Lessons in side chain choice from a minibinder for hydrogenase maturation protease

The target is hydrogenase maturation protease, or possibly one domain of it.

Target sequence: MLFVLSPLLRSKMGLRKLYVFGNEFLKDDSFALRVAEGLSGVDVVHCRRPDELMDEEGELLILDVIKGTDNIRIIKDIDEIKTRNLVSMHDFDLGFFLSLMKELGSPKKIKIIGIPEKGEEKEICKKVEQIINNI

Starting binder sequence: SVPERADRARAAMFEFVRVKLKALYDARDSHEKTPEEAAELAAAFQNLGDVVKGFRRAIDRILREDRRRRGLPQ

Predicted complex (target, then binder):
């Protein structure tokens, strides 16, 4: 049981969980996962189903590809994607999930680190690490 | 009530799935696919299935928690 306690202690020592969607077997749907693999100092959680987000007690920190931008953006409200004519790679998953949880009486707060769909992985990874450290 | 909210959530989920399936079928039928396009489409269908399974599990979890709080059978 000693090994069970070590991950909990690291969580309590300030490692943020970063939730990432995507399909590692698809080139066009794996970029966020590849960026996430290069991150240090964060607990990366690869989500395959939206109910996996229910275990987070606090604000959901999400890494996702956002079409329509050349730069990394921080999105605090899913409606900002629609208002700014941006397209999240997983918008229908996340937006609908949040609406569903709100209808069920369990609204979730989110912060999305939106990365462009193409770019230099090391550069983007470094910028994402800086963003995570400052939030 | 939680059961009533769950019924509305299921109805919303059904409509979400109907719209997404229509879009995927329209994309499938729009033109002859390259192998890459076919793989992307197959992955999109799989992702929709996974997402729906997750939505159903979320609703079920909320219902079970509500029944437990109220001392009702599962």
């Amino acid at each position: 049981m000693l090994f069970v306690l070590s991950p909990l202690l690291r969580s309590k020592m300030g490692l943020r969980k970063l939730y990432v969607f995507g399909n590692e077997f698809l080139k066009d749907d794996s970029f966020a996962l590849r960026v996430a693999e290069g991150l240090s100092g964060v607990d990366v959680v690869h989500c395959r189903r939206p109910d996996e987000l229910m275990d987070e007690e606090g604000e959901l920190l999400i890494l996702d590809v956002i079409k329509g931008t050349d730069n990394i953006r921080i999105i605090k409200d899913i409606d900002e994607i629609k208002t700014r004519n941006l397209v999240s790679m997983h918008d229908f998953d996340l937006g609908f999930f949040l609406s569903l949880m709100k209808e069920l009486g369990s609204p979730k707060k989110i912060k999305i680190i939106g990365i462009p769909e193409k770019g230099e992985e090391k550069e983007i990874c470094k910028k994402v690490e800086q963003i995570i450290n400052n939030i | 009530s939680v059961p009533e909210r769950a019924d509305r959530a299921r109805a919303a989920m059904f409509e979400f799935v109907r719209v997404k399936l229509k879009a995927l079928y329209d994309a499938r039928d729009s033109h002859e696919k390259t192998p890459e396009e076919a793989a992307e489409l197959a992955a999109a269908f799989q992702n929709l299935g996974d997402v729906v399974k997750g939505f159903r599990r979320a609703i079920d979890r909320i219902l079970r928690e509500d029944r437990r709080r109220r001392g009702l059978p599962q």

Nothing here was measured: every structure and every effect on binding is a prediction.

The first variant, M13A+I62L, left predicted affinity about level with the starting design, which remained the reference. In the binder's first helix, Ala13 still touched the target's Phe96, as methionine had. In the second helix, Leu62 kept isoleucine's contacts with the target's Met54 and Leu104 and added Met101 and Ser106, while the binder's Ile59 lost the target's Leu100. Trading one branched hydrocarbon for another seems to have suited this greasy patch about equally well.

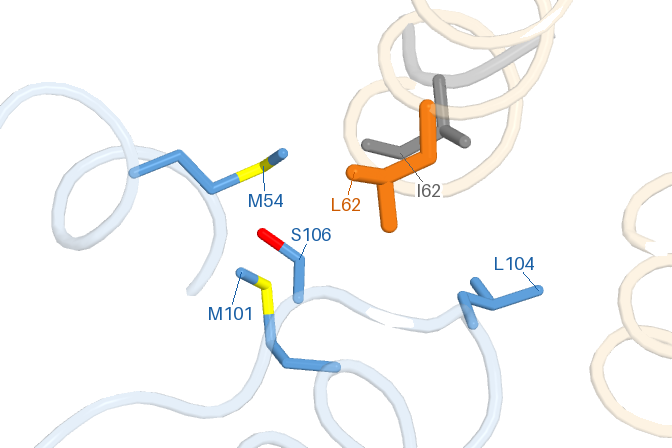
I62L beside the target's Met54, Met101, Leu104 and Ser106, with the old side chain in gray, the new one in orange and target residues in blue. Each close-up shows one of several predicted models, with close polar atoms joined by dashes; the discussion ignores those that don't recur across predictions.

A9V+F16W also made no clear difference to predicted binding and was not kept. Both substitutions enlarged hydrophobic side chains in the first helix. Val9 rested on the target's Leu100 and Leu104, like alanine, and also reached Glu103. Trp16 met the same target rings as phenylalanine, Phe92 and Phe96. The extra bulk apparently fitted but found little new to grip.

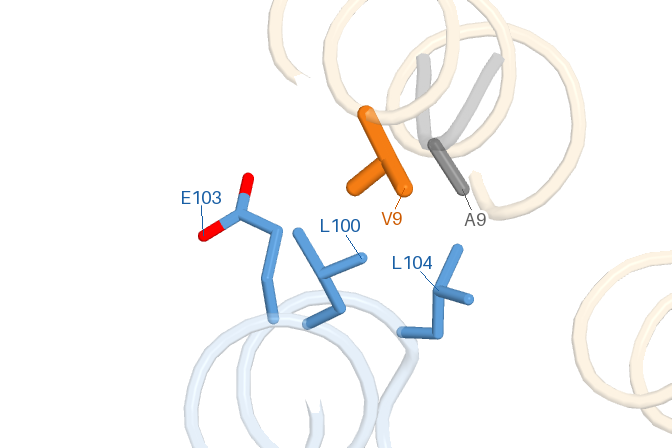
A9V with the target's Leu100, Glu103 and Leu104.

With G54L, predicted affinity fell. The binder's Gly54, in the second helix, had only grazed the target's Arg49, Pro50 and Asp51. Leucine pressed against Asp51 and the binder settled in a different position, with its Arg5 losing the target's Leu104 and its Ala9 losing both Leu100 and Leu104. Glycine's lack of a side chain may be what lets the helix lie close here.

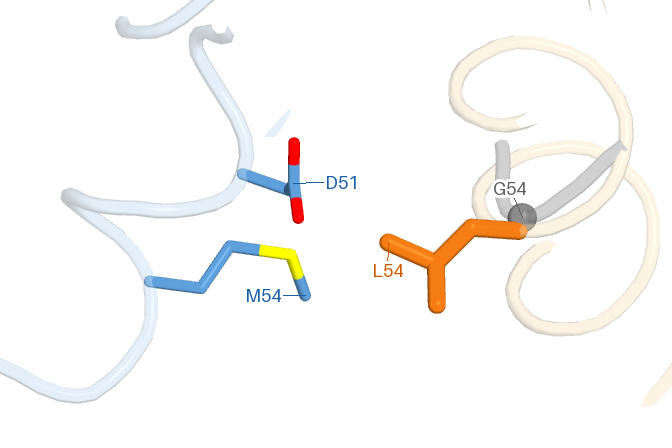
G54L near the target's Asp51 and Met54, with the old binder laid onto the new pose.

N47T came out ahead in the prediction and became the reference. Asn47, in the second helix, had brushed the target's Phe92 and Asp93, and the shorter, branched threonine brushed only Asp93. The binder's Ala58 gained a contact with the target's Phe97, but that had also happened in both neutral variants, so the contacts do not explain the gain.

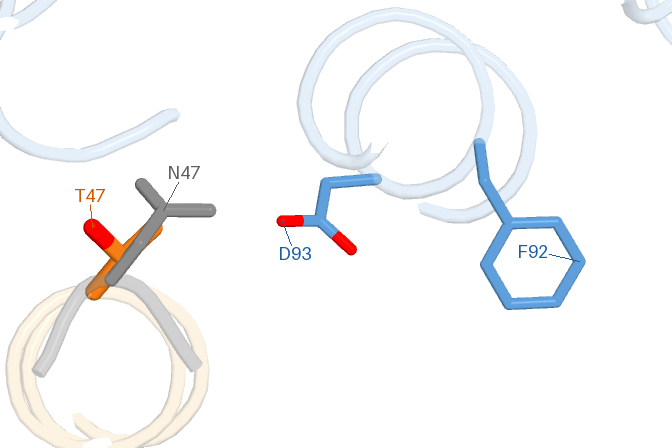
N47T beside the target's Phe92 and Asp93.

A12Y+R57M was predicted to impair binding severely. Tyr12 lay against the target's Phe96, as alanine had, without finding another partner. Met57 still touched the target's Asp51 but could not form arginine's salt bridge with it. Losing that bridge may have outweighed the relief of removing a positive charge near the target's Arg49, though a poor fit of the rigid tyrosine ring could also be responsible.

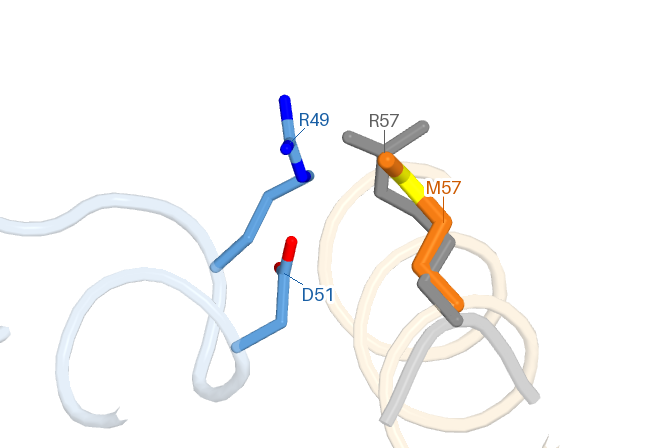
R57M with the target's Arg49 and Asp51.

E36A+A58M came out far behind the reference in the prediction. Ala36 removed a negative charge near the target's Asp28 and made no lasting contact. Ala58 had nestled against the target's Met54 and Phe97, and methionine extended to Asp51 and Phe96 as well. The binder moved, however, and its Arg5 and Ala9 both let go of the target's Leu104. A long side chain in a snug space plausibly levered it aside, although the substitutions were not tested separately.

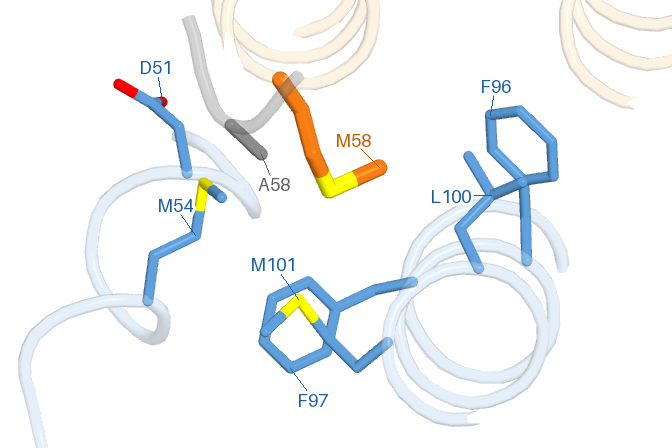
A58M among the target's Asp51, Met54, Phe96, Phe97, Leu100 and Met101.

Predicted affinity dropped sharply with G54P. Like leucine, proline leaned on the target's Asp51 where glycine had left room. The binder was displaced again, pulling its Arg5 and Ala9 away from the target's leucines. Proline also lacks the backbone NH that helps hold a helix together, which may have added to the crowding problem.

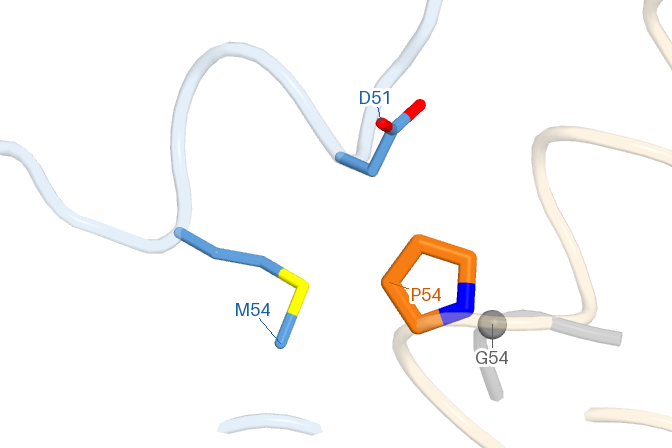
G54P near the target's Asp51 and Met54, with the old binder laid onto the new pose.

A6V+I62H was computed to be strongly unfavorable. Position 6, in the first helix, only skimmed the target's Leu104 as either alanine or valine. His62 made hydrogen bonds to the target's Ser106 and the backbone of Leu104, but gave up isoleucine's contacts with Met54 and Met101. The salt bridge from the binder's Arg57 to the target's Asp51 also vanished. The new polar bonds seem to have been poor compensation.

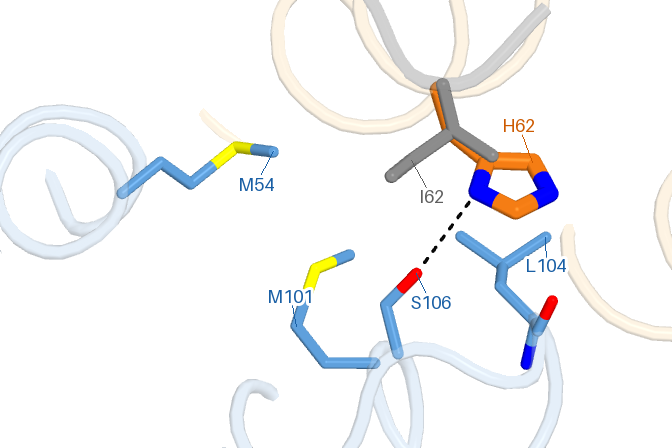
I62H with the target's Met54, Met101, Leu104 and Ser106.

D50F+F55W, both in the second helix, was predicted to diminish binding greatly. Phe50 stayed at the fringe, as aspartate had, and offered no negative charge to the target's nearby Arg48 and Arg49. Phe55 had sat among the target's Pro50, Phe96, Phe97 and Leu100, whereas tryptophan retained only Pro50 and Phe96. The larger ring may have been unable to seat itself, or the lost charge may have mattered.

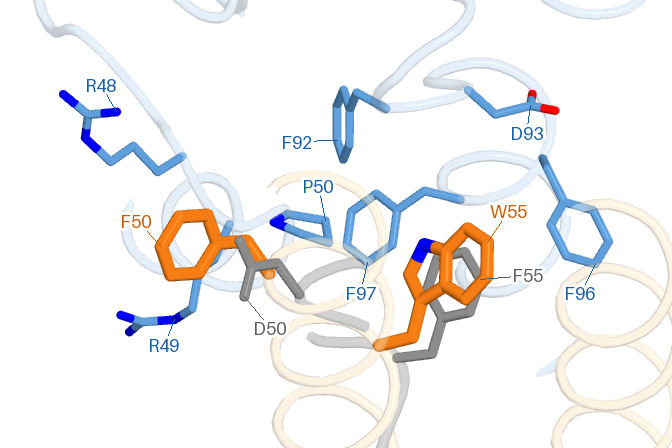
F55W and D50F with the target's Arg48, Arg49, Pro50, Phe92, Asp93, Phe96 and Phe97.

R5N lowered predicted affinity. Near the start of the first helix, asparagine kept arginine's contacts with the target's Glu103 and Leu104 and even added a hydrogen bond to the Glu103 backbone. The contacts alone do not account for the loss, but a long, positive side chain may simply be a better neighbor for a leucine and a glutamate.

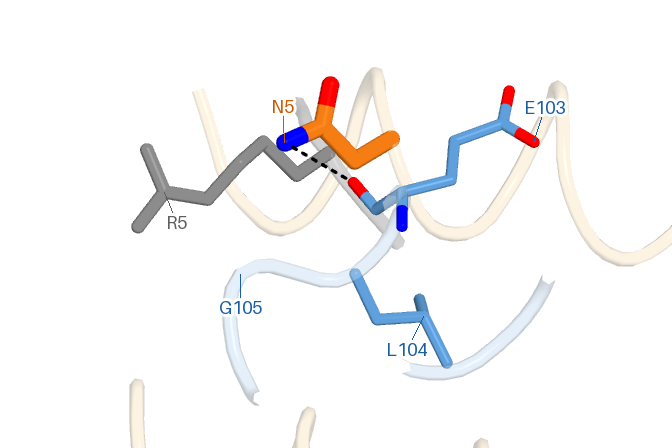
R5N beside the target's Glu103, Leu104 and Gly105.

I62H on its own came out far behind in the prediction, showing that histidine did not need A6V to do harm. It again formed a hydrogen bond with the target's Ser106, and this time touched both Met101 and Leu104, but still missed Met54. The binder's Ala58 also lost the target's Phe97. Given that leucine had been tolerated, this site appears to prefer an aliphatic side chain to a polar ring.

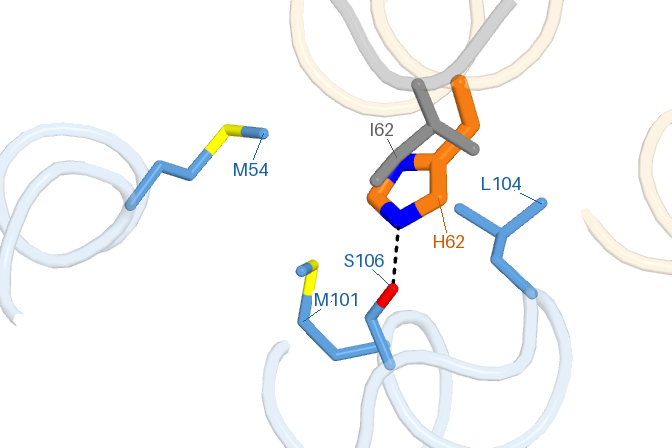
I62H, made alone, with the target's Met54, Met101, Leu104 and Ser106.

For A12M+V51I, predicted binding was essentially unchanged, and the reference stayed as it was. Met12 stretched beyond the target's Phe96 to Ser99 and Glu103. Ile51, in the second helix, added the target's Pro50 to valine's contact with Asp93. Position 12 evidently had room for a long, flexible chain, though methionine has little to offer a serine or a glutamate.

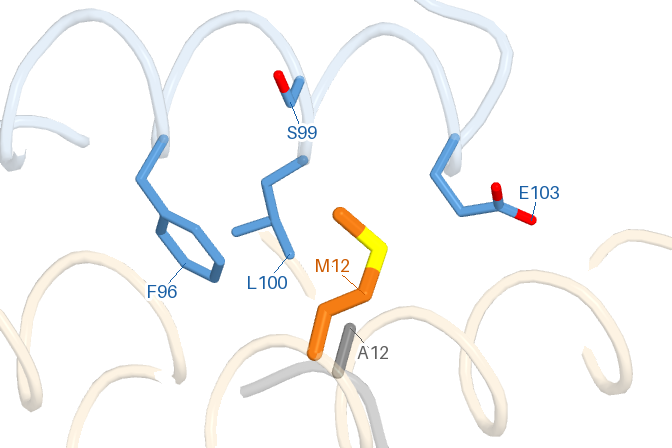
A12M with the target's Phe96, Ser99, Leu100 and Glu103.

A43Y was computed to be unfavorable. Ala43, in the second helix, had rested against Leu26 in a target loop. Tyrosine met the target's Asn23 instead, and the binder's Ala58 lost touch with Phe97. The ring was probably too large to take over alanine's small hydrophobic contact.

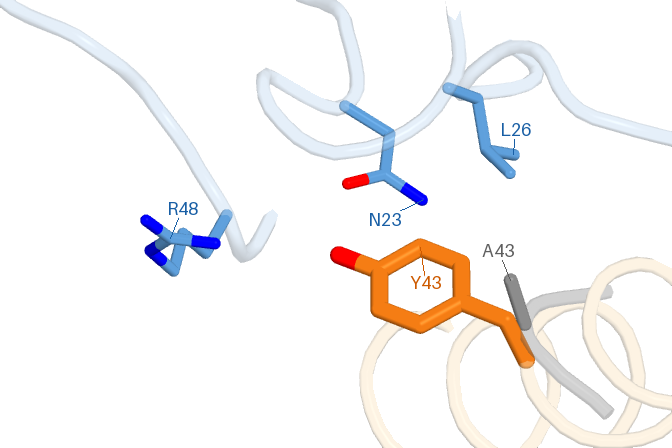
A43Y near the target's Asn23, Leu26 and Arg48.

Predicted affinity fell steeply with E40Q+A43L. Gln40 removed a negative charge near the target's Asp28, and both it and Leu43 touched Leu26, all of which looks reasonable locally. The contact between the binder's Ala58 and the target's Phe97 disappeared again, but a neutral variant had lost it too. The contacts give no clear cause, although the tyrosine result suggests that bulk at position 43 is unwelcome.

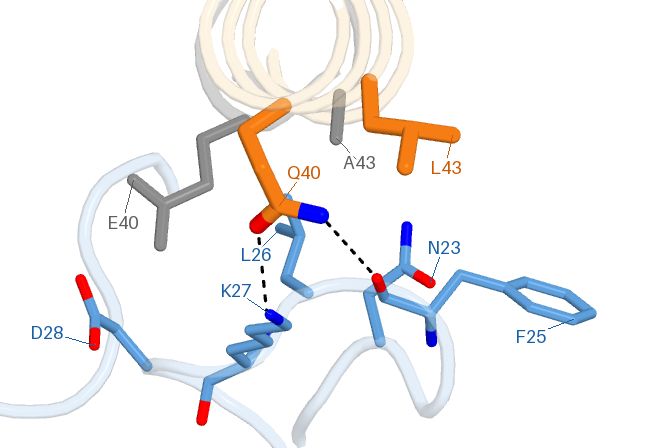
E40Q and A43L with the target's Asn23, Phe25, Leu26, Lys27 and Asp28.

A12R+F55M was predicted to boost binding, and it became the reference, with Thr47 carried along. Where alanine had touched only the target's Phe96, Arg12 lay along Phe96 and Leu100, made a hydrogen bond to Ser99 and formed a salt bridge with Glu103. Arginine's hydrocarbon stem and charged tip match this passage from greasy to polar surface. Met55 kept the target's Phe96 and Leu100 but gave up phenylalanine's contacts with Pro50 and Phe97. Arginine offers the more obvious explanation, yet neither substitution was tried alone.

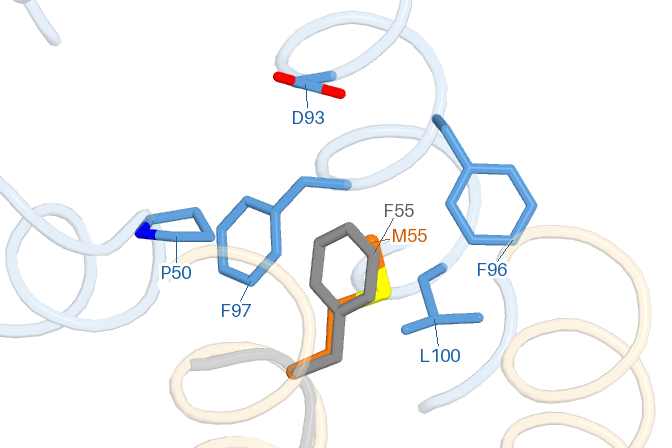
F55M with the target's Pro50, Asp93, Phe96, Phe97 and Leu100.

On this reference, G54A was predicted to impair binding badly. Alanine's methyl group pressed on the target's Pro50 and Asp51, which glycine had merely skirted. The binder's Lys53 drew away from the target's Arg49, and its Arg57 no longer lay snugly against Asp51. With leucine, proline and alanine all unfavorable, there seems to be no room here for even a small side chain.

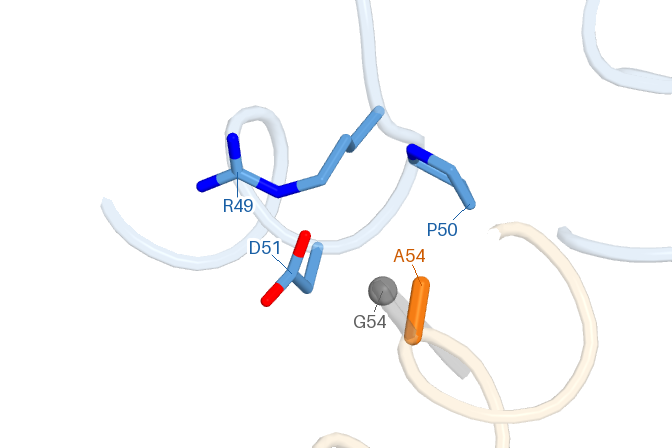
G54A with the target's Arg49, Pro50 and Asp51.

R12A+G54A likewise came out far behind in the prediction. The binder could not be placed reliably, so its new contacts are unknown. Alanine at position 12 removed the side chain that had reached the target's Ser99 and Glu103, but G54A alone had already been very costly, and this variant cannot show what arginine was worth.

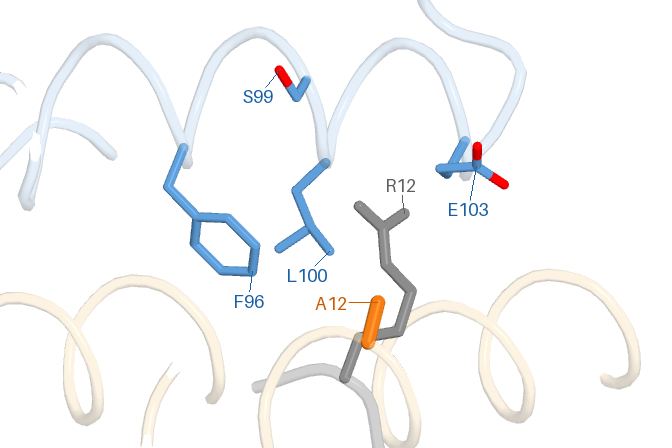
R12A with the target's Phe96, Ser99, Leu100 and Glu103.

F16I+K20V, both in the first helix, brought a large fall in predicted affinity. Ile16 kept phenylalanine's contact with the target's Phe96 and added Phe92, while Val20 lost lysine's light touch on Phe92 and Asp93. Farther along the helix, the binder's Arg5 and Ala9 lost the target's Leu104, and Arg12 lost its hydrogen bond to Ser99. Removing the aromatic ring, or the positive charge near Asp93, may have unsettled the helix's fit.

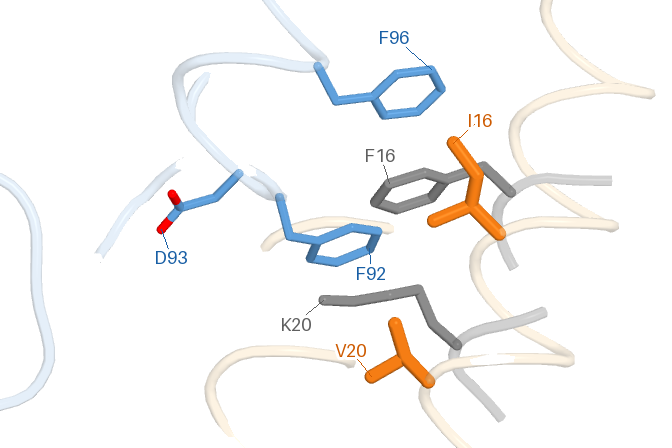
F16I and K20V with the target's Phe92, Asp93 and Phe96.

The best design overall was the starting binder with A12R+N47T+F55M. It came out far ahead of the start in predicted binding, and its interface was modelled with confidence.

Final binder sequence: SVPERADRARARMFEFVRVKLKALYDARDSHEKTPEEAAELAAAFQTLGDVVKGMRRAIDRILREDRRRRGLPQ

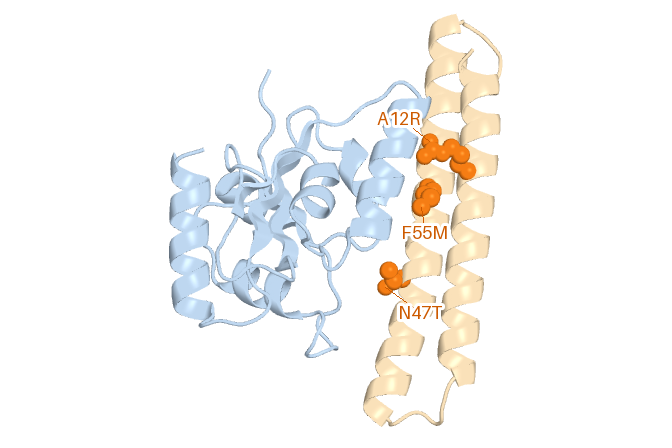
The final complex, with the target in pale blue, the binder in pale orange and the side chains that differ from the start as orange spheres.

For this target, the predictions favor a binder that covers the hydrophobic surface formed by Met54, Phe96, Phe97, Leu100, Met101 and Leu104 with side chains of well-matched size. On the binder, that means a small residue at position 9, an aromatic ring at 16, methionine or phenylalanine at 55, alanine at 58, and isoleucine or leucine at 62. Around the rim they favor arginines, with Arg5, Arg8 and Arg12 near the target's Glu103, Arg57 paired with its Asp51 and Arg61 with its Asp55. Arg8 and Arg61 were never varied, and several other preferences rest on paired substitutions. Threonine is preferred to asparagine at binder position 47, for reasons that remain unclear.

The predictions argue most firmly against replacing the binder's Gly54 or putting histidine at 62, and more tentatively against bulk at 43 and 58 or tryptophan at 55. Extra contacts and hydrogen bonds did not by themselves raise predicted affinity, and the favored designs kept the second helix close to the target's Pro50 and Asp51 while the first helix stayed on Leu100 and Leu104.